Side-chain swaps in a minibinder for a DUF86 protein

The target is a DUF86 domain-containing protein from Bacteroidota.

Target sequence: MQDRLGDNVRLHHIADAINEIENYIQDVDFDHFVKNSMMFNASLRQLEIIGEASNRLSEMILNDNSSIPWARIIGLRNLVIHEYFGIDDFTIWDVIKINLPDLKIKILDLLEEID

Starting binder sequence: MVEELEKFLEELKKLEKIAKEKGESSDAVEAAISIVEHILEEGPEGAEEYLEEIKEDLKKQIKFAYEEEKEQYKELYKLVEELIEFVKKNQ

Every structure and binding effect described here is computed rather than measured.

Compared with the starting binder, our first baseline, does a variant with Asp57→Gln and Ala65→Val have improved binding? No, predicted binding declines sharply. Asp57, on binder helix 3, packs against target Ile74 and forms a salt bridge with target Arg77, while loop residue Ala65 only grazes target Ala71. The variant cannot be placed reliably on the target, and neither swap can be blamed alone.

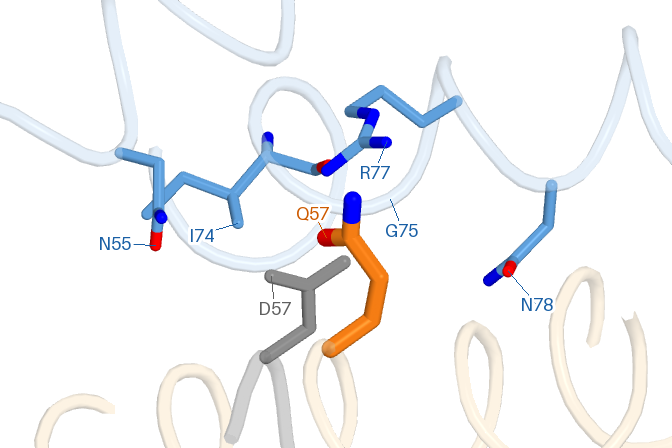
Asp57→Gln, with the old side chain in gray, the new one in orange, and target residues including Ile74 and Arg77 in blue. Throughout, dashed lines are the polar contacts of just the one model drawn; the description keeps to bonds found in a majority of the models.

Does Ser34→Ala give the target a stronger partner than the baseline? No, a roughly equivalent one is predicted, so Ser34 stays. This helix 2 position trades packing against target Phe85 for a faint contact with Val80, suggesting that the serine hydroxyl contributes little.

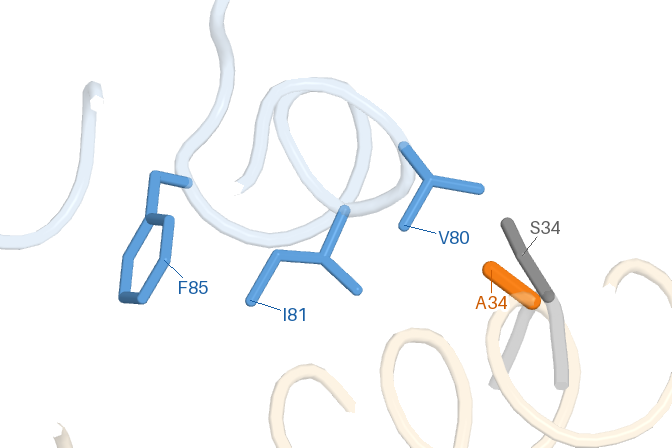
Ser34→Ala beside target Val80, Ile81 and Phe85.

Is a variant with Asp57→Leu and Tyr66→Phe better, worse or tied? Better, by prediction, and both swaps enter the baseline. Leu57 rests against target Arg77, without the salt bridge or the Ile74 contact. In the binder's loop, Phe66 gives up a hydrogen bond to the target's Ser67 backbone and contact with Arg72, lying instead along Ser67, Ile68 and Pro69. Elsewhere, binder Gly23 and Asp27 gain hydrogen bonds to target Arg72 and Asn78, respectively. Nonpolar side chains may be easier to bury here, but the credit cannot be divided.

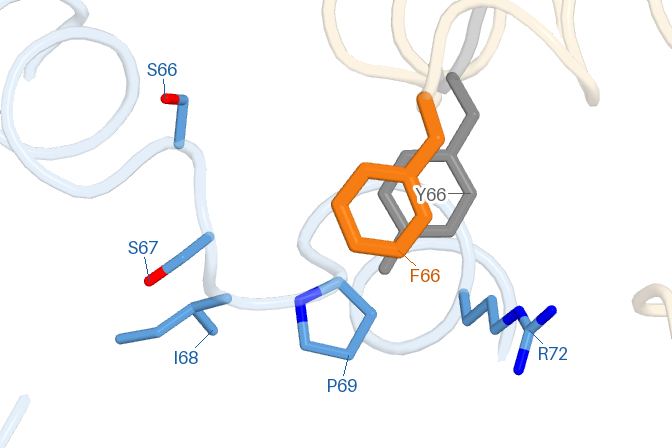
Tyr66→Phe beside target Ser67, Ile68, Pro69 and Arg72.

Would you expect Asp27→Phe to loosen the binder's hold? No, the modelled hold tightens, and Phe27 is carried forward. On helix 2, Asp27 touches target Gly75 and hydrogen-bonds to Asn78. Phe27 instead reaches target Leu76, Leu79, Thr91, Ile92 and Val95, while its backbone hydrogen-bonds to His82. This largely hydrophobic patch probably suits a nonpolar side chain better than a charged one.

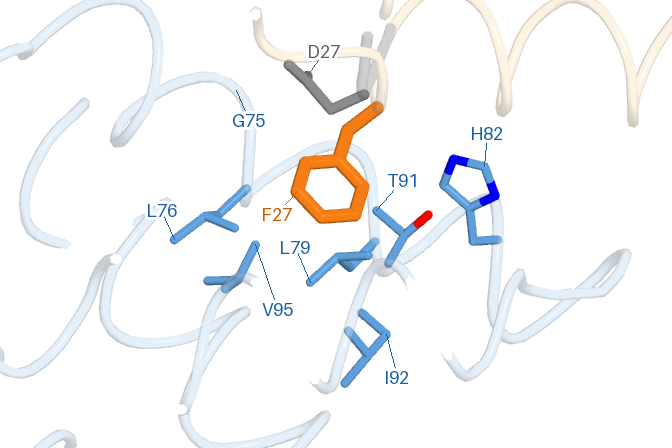
Asp27→Phe among target Leu76, Leu79, Thr91, Ile92 and Val95.

Does Tyr73→Gln improve binding over the baseline? No, computed binding falls steeply. Tyr73, on helix 4, sits against target Ala71, which glutamine hardly reaches. The ring may cover this small residue and support the binder's own fold, though one weakened contact does not fully explain so large a drop.

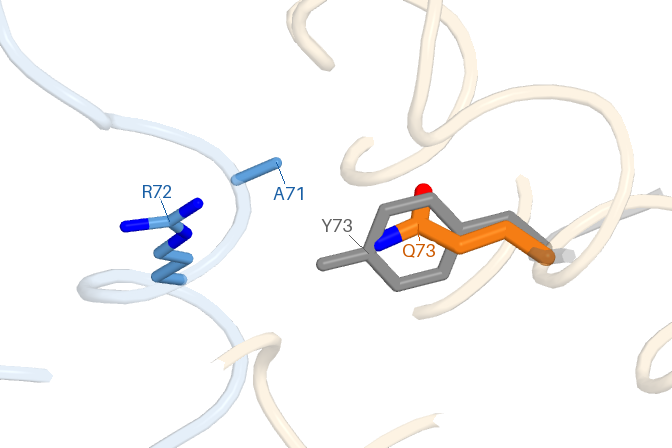
Tyr73→Gln beside target Ala71 and Arg72.

Does the target get a stronger partner with Ser34→Asn? No, the prediction is about level, and serine remains. Asn34 keeps the contact with target Phe85 and adds hydrogen bonds to His82 and the Gly86 backbone. These bonds may only repay the cost of taking the amide out of water.

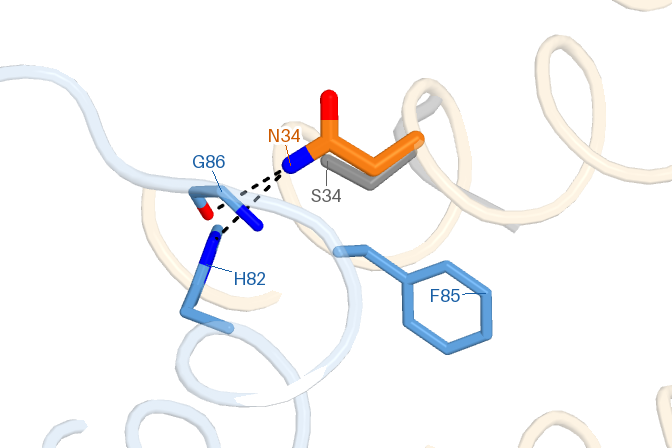
Ser34→Asn beside target His82, Phe85 and Gly86.

How would you tag Leu57→Asp together with Phe66→Tyr: better, worse or tie? Worse, in the prediction. Asp57 recovers its salt bridge with target Arg77 but loses leucine's packing against Asn55 and Ile74. Tyr66 regains its hydrogen bond to the target's Ser67 backbone. With Phe27 present, the nonpolar pair still appears to be worth more than these polar links, and it stays.

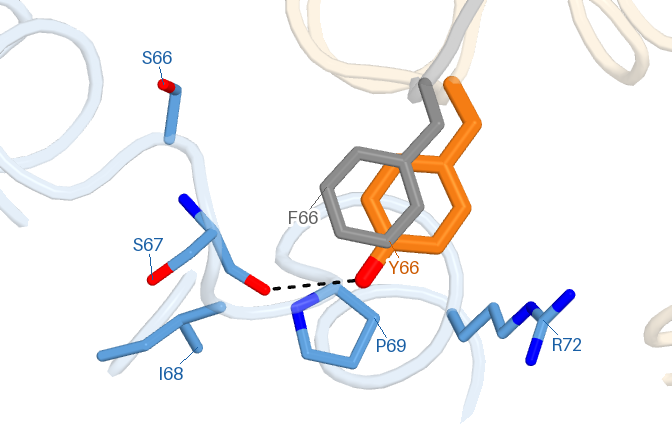
Phe66→Tyr beside target Ser67, Pro69 and Arg72.

Would Ala31→Asn loosen the hold on the target? Yes, it is predicted to loosen. Ala31, on helix 2, fits against target Ile81 and His82, with a backbone hydrogen bond to the latter. Asn31 keeps the Ile81 contact and bonds to the target's Asn78 backbone, but loses His82, while binder Ile54 leaves target Ile81. A small side chain probably fits this spot more easily.

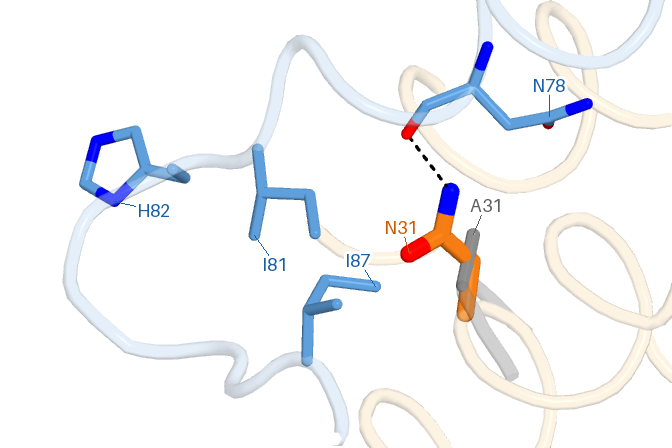
Ala31→Asn beside target Asn78, Ile81 and His82.

Set against the baseline, does the Phe27→Tyr variant bind better? No, predicted binding declines. Tyr27 retains target Leu76, Thr91 and Val95 and picks up Gly75, but loses Leu79, Ile92 and the backbone bond to His82. The added hydroxyl may be awkward to bury, shifting the ring within the hydrophobic patch.

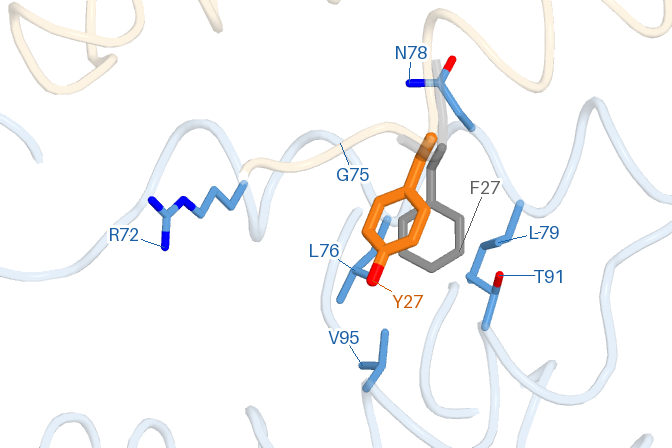
Phe27→Tyr among target Gly75, Leu76, Leu79, Thr91 and Val95.

Does Gln61→Val make the binder a stronger partner? No, a much weaker one is predicted. From helix 3, Gln61 both touches target Ala71 and hydrogen-bonds to its backbone. Valine keeps the touch, but its side chain cannot make the bond, and binder Ser25 and Ile54 also lose target contacts. That bond may anchor the helix, and valine's lower preference for helices could add to the cost.

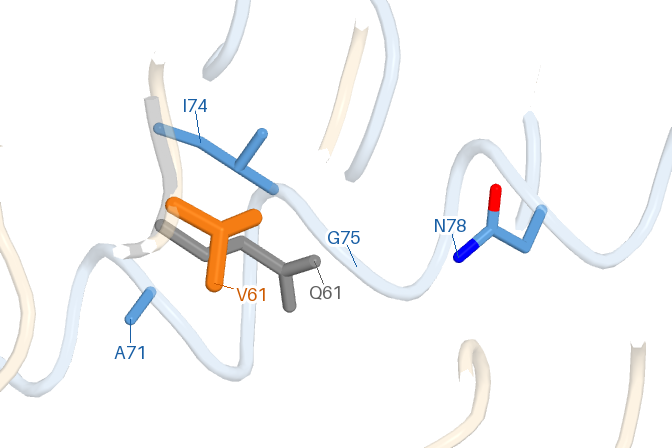
Gln61→Val beside target Ala71 and Ile74.

Better, worse or tie for Ala31→Asn combined with Phe66→Thr? Worse, as computed. In place of alanine's packing against target Ile81 and His82, Asn31 hydrogen-bonds to Asn78 and His82 and touches His82 and Phe85. Thr66 makes no lasting contact where phenylalanine meets target Ser67 and Pro69. New contacts elsewhere do not rescue the variant, and since Asn31 alone is already unfavorable, threonine's share is uncertain.

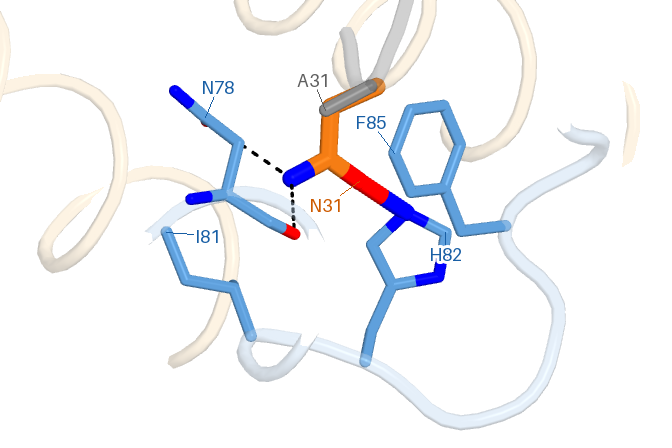
Ala31→Asn beside target Asn78, Ile81, His82 and Phe85.

Would you expect Phe27→Trp with Gln61→Tyr to loosen the hold? Yes, the predicted hold loosens greatly. No dependable arrangement of the complex emerges. The larger rings may crowd the target's Leu79 patch, where Phe27 sits, or disrupt the bond from Gln61 to target Ala71, but their effects cannot be separated.

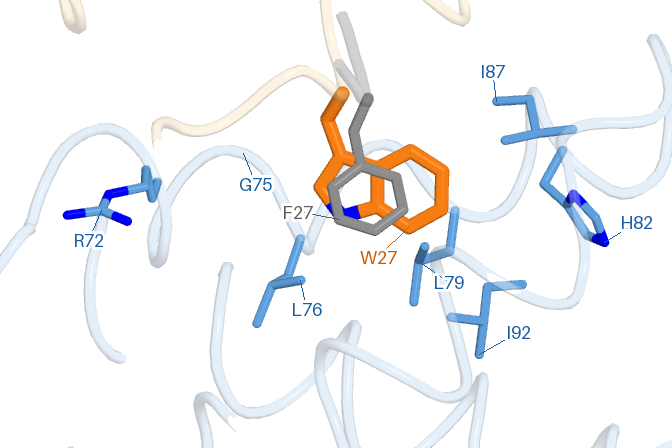
Phe27→Trp among target Leu76, Leu79, His82 and Ile92.

Does pairing Ala65→Arg with Glu69→Asp improve on the baseline's binding? No, modelled binding declines sharply. In the baseline, Ala65 brushes target Ala71, and Glu69, on helix 4, forms a salt bridge with target Arg72. Aspartate may be too short for that bridge, and arginine brings bulk and positive charge nearby. Both ideas are tentative, since the variant's position on the target is unresolved.

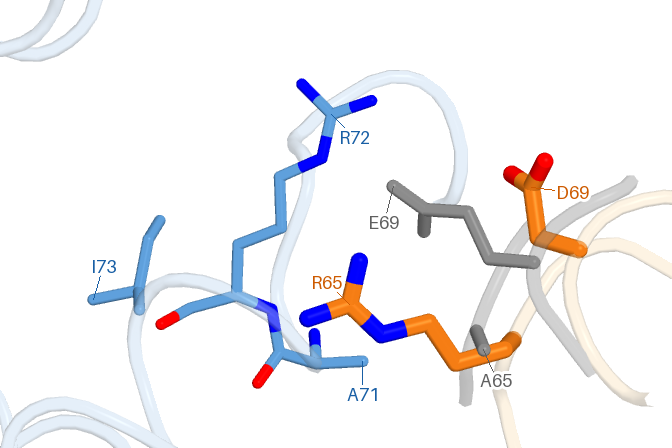
Ala65→Arg and Glu69→Asp laid onto the baseline's pose, beside target Ala71, Arg72 and Ile73.

Does Glu53→Arg offer the target a stronger partner? No, a weaker one, by prediction. Glu53, on helix 3, only skims target Ile81, and arginine finds no stable contact. The contacts do not explain this result, though the reversed charge may matter.

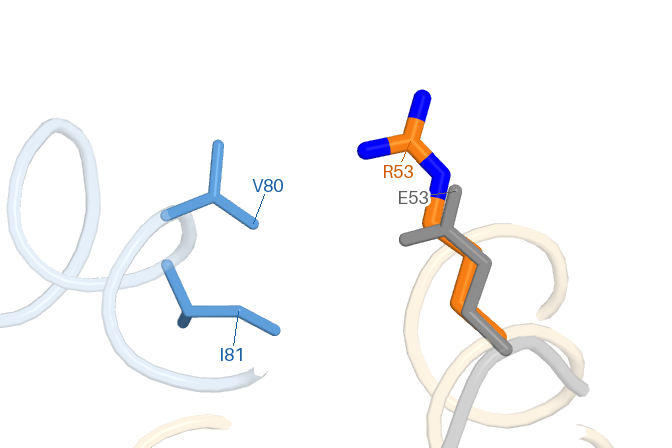
Glu53→Arg beside target Val80 and Ile81.

Which tag fits Phe27→Ile: better, worse or tie? Better is the prediction, and Ile27 joins the baseline. Isoleucine keeps only target Leu79 and Thr91 from the ring's partners. Meanwhile, binder Glu30 gains packing against target Ile87 and hydrogen bonds to Thr91 and the Asp88 backbone. A more compact hydrophobic side chain may let its neighbor settle against the target.

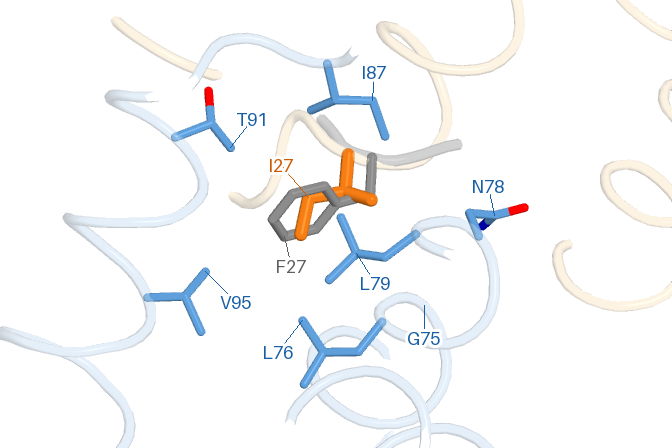
Phe27→Ile among target Leu76, Leu79, Ile87 and Thr91.

Would Ser26→Ala together with Lys60→Met loosen the binder's grip? Yes, the computed grip loosens. Loop position 26 loses a slight contact with target Thr91. On helix 3, Met60 preserves lysine's packing against target Ile74 but cannot donate its hydrogen bond to the Asn55 backbone. That loss is a plausible cause, although neither swap is tested alone.

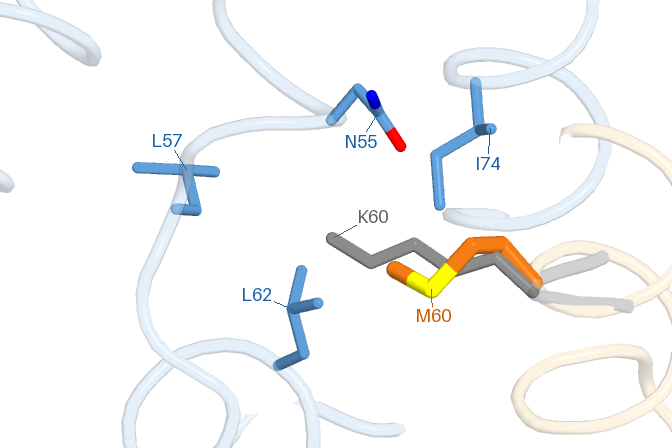
Lys60→Met beside target Asn55, Leu57, Leu62 and Ile74.

Compared with the baseline, is binding improved by the binder swap Leu57→Lys? No, it is predicted to drop steeply. Leucine lies against target Arg77, so lysine would put one positive charge beside another. Repulsion is a reasonable inference, but the variant yields no trustworthy placement to confirm it.

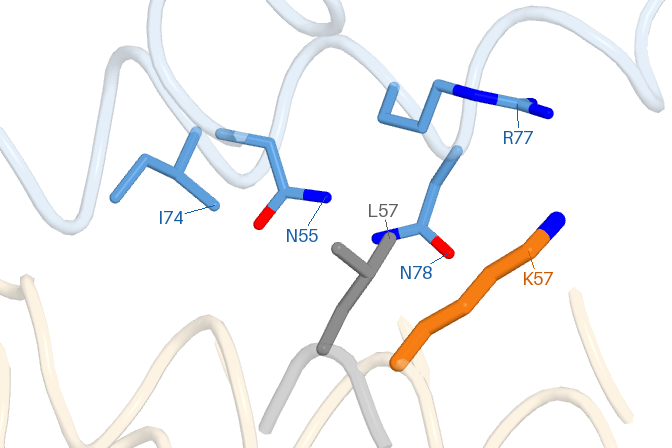
Leu57→Lys laid onto the baseline's pose, beside target Asn55, Ile74 and Arg77.

Does His38→Met give the target a stronger partner? No, a comparable one is expected, and His38 stays. Histidine, on helix 2, leans on target Phe85, whereas methionine makes no consistent contact. This particular contact therefore seems dispensable.

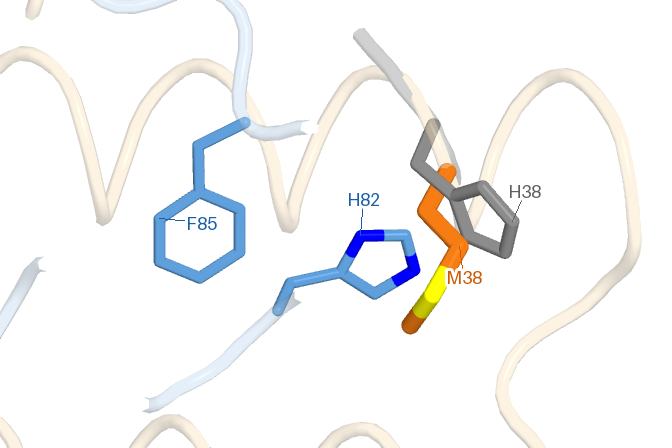
His38→Met beside target His82 and Phe85.

Is the His38→Trp variant better, worse or tied? Far worse, in the prediction. Histidine's contact with target Phe85 gives way to a complex with no well-defined arrangement. Because methionine loses that contact at little cost, the likelier problem is tryptophan's rigid bulk.

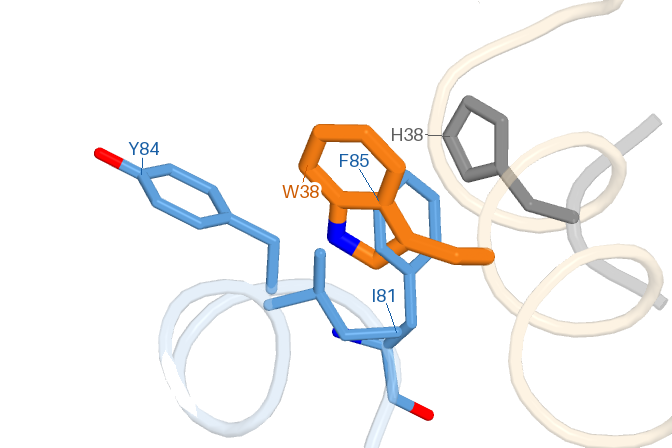
His38→Trp laid onto the baseline's pose, beside target Ile81, Tyr84 and Phe85.

The best design overall differs from the start by Asp27→Ile, Asp57→Leu and Tyr66→Phe. It is predicted to bind far better than the starting binder, and its interface is modelled with confidence.

Final binder sequence: MVEELEKFLEELKKLEKIAKEKGESSIAVEAAISIVEHILEEGPEGAEEYLEEIKELLKKQIKFAFEEEKEQYKELYKLVEELIEFVKKNQ

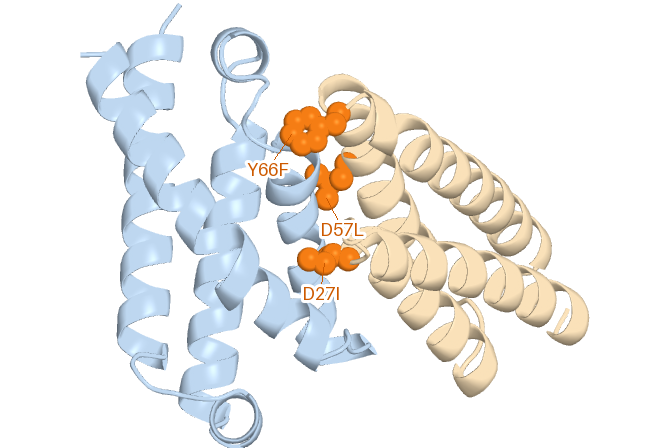
The final complex, with the target in pale blue, the binder in pale orange, and the changed side chains Ile27, Leu57 and Phe66 as orange spheres.

For this target, the predictions favor a compact hydrophobic side chain at binder position 27, facing target Leu79 and Thr91. Isoleucine is preferred to phenylalanine, which in turn beats tyrosine and aspartate. They also favor, as a pair, Leu57 against target Arg77 and Phe66 along the target loop from Ser67 to Pro69.

Around target Ala71, the predictions support keeping the hydrogen-bonding amide of binder Gln61 and the aromatic ring of Tyr73. Binder Lys60, which bonds to the target's Asn55 backbone, and Glu69, which pairs with target Arg72, also look worth keeping, though that evidence comes from paired swaps. Position 31 does better with alanine than asparagine, while position 34 accepts serine, alanine or asparagine.

The predictions argue against positive charge at binder positions 53 and 57 and against tryptophan at 38. They favor hydrophobic contacts that fit, with the existing bonds to the target's Asn55 and Ala71 backbone preserved, over simply adding bulk or hydrogen bonds.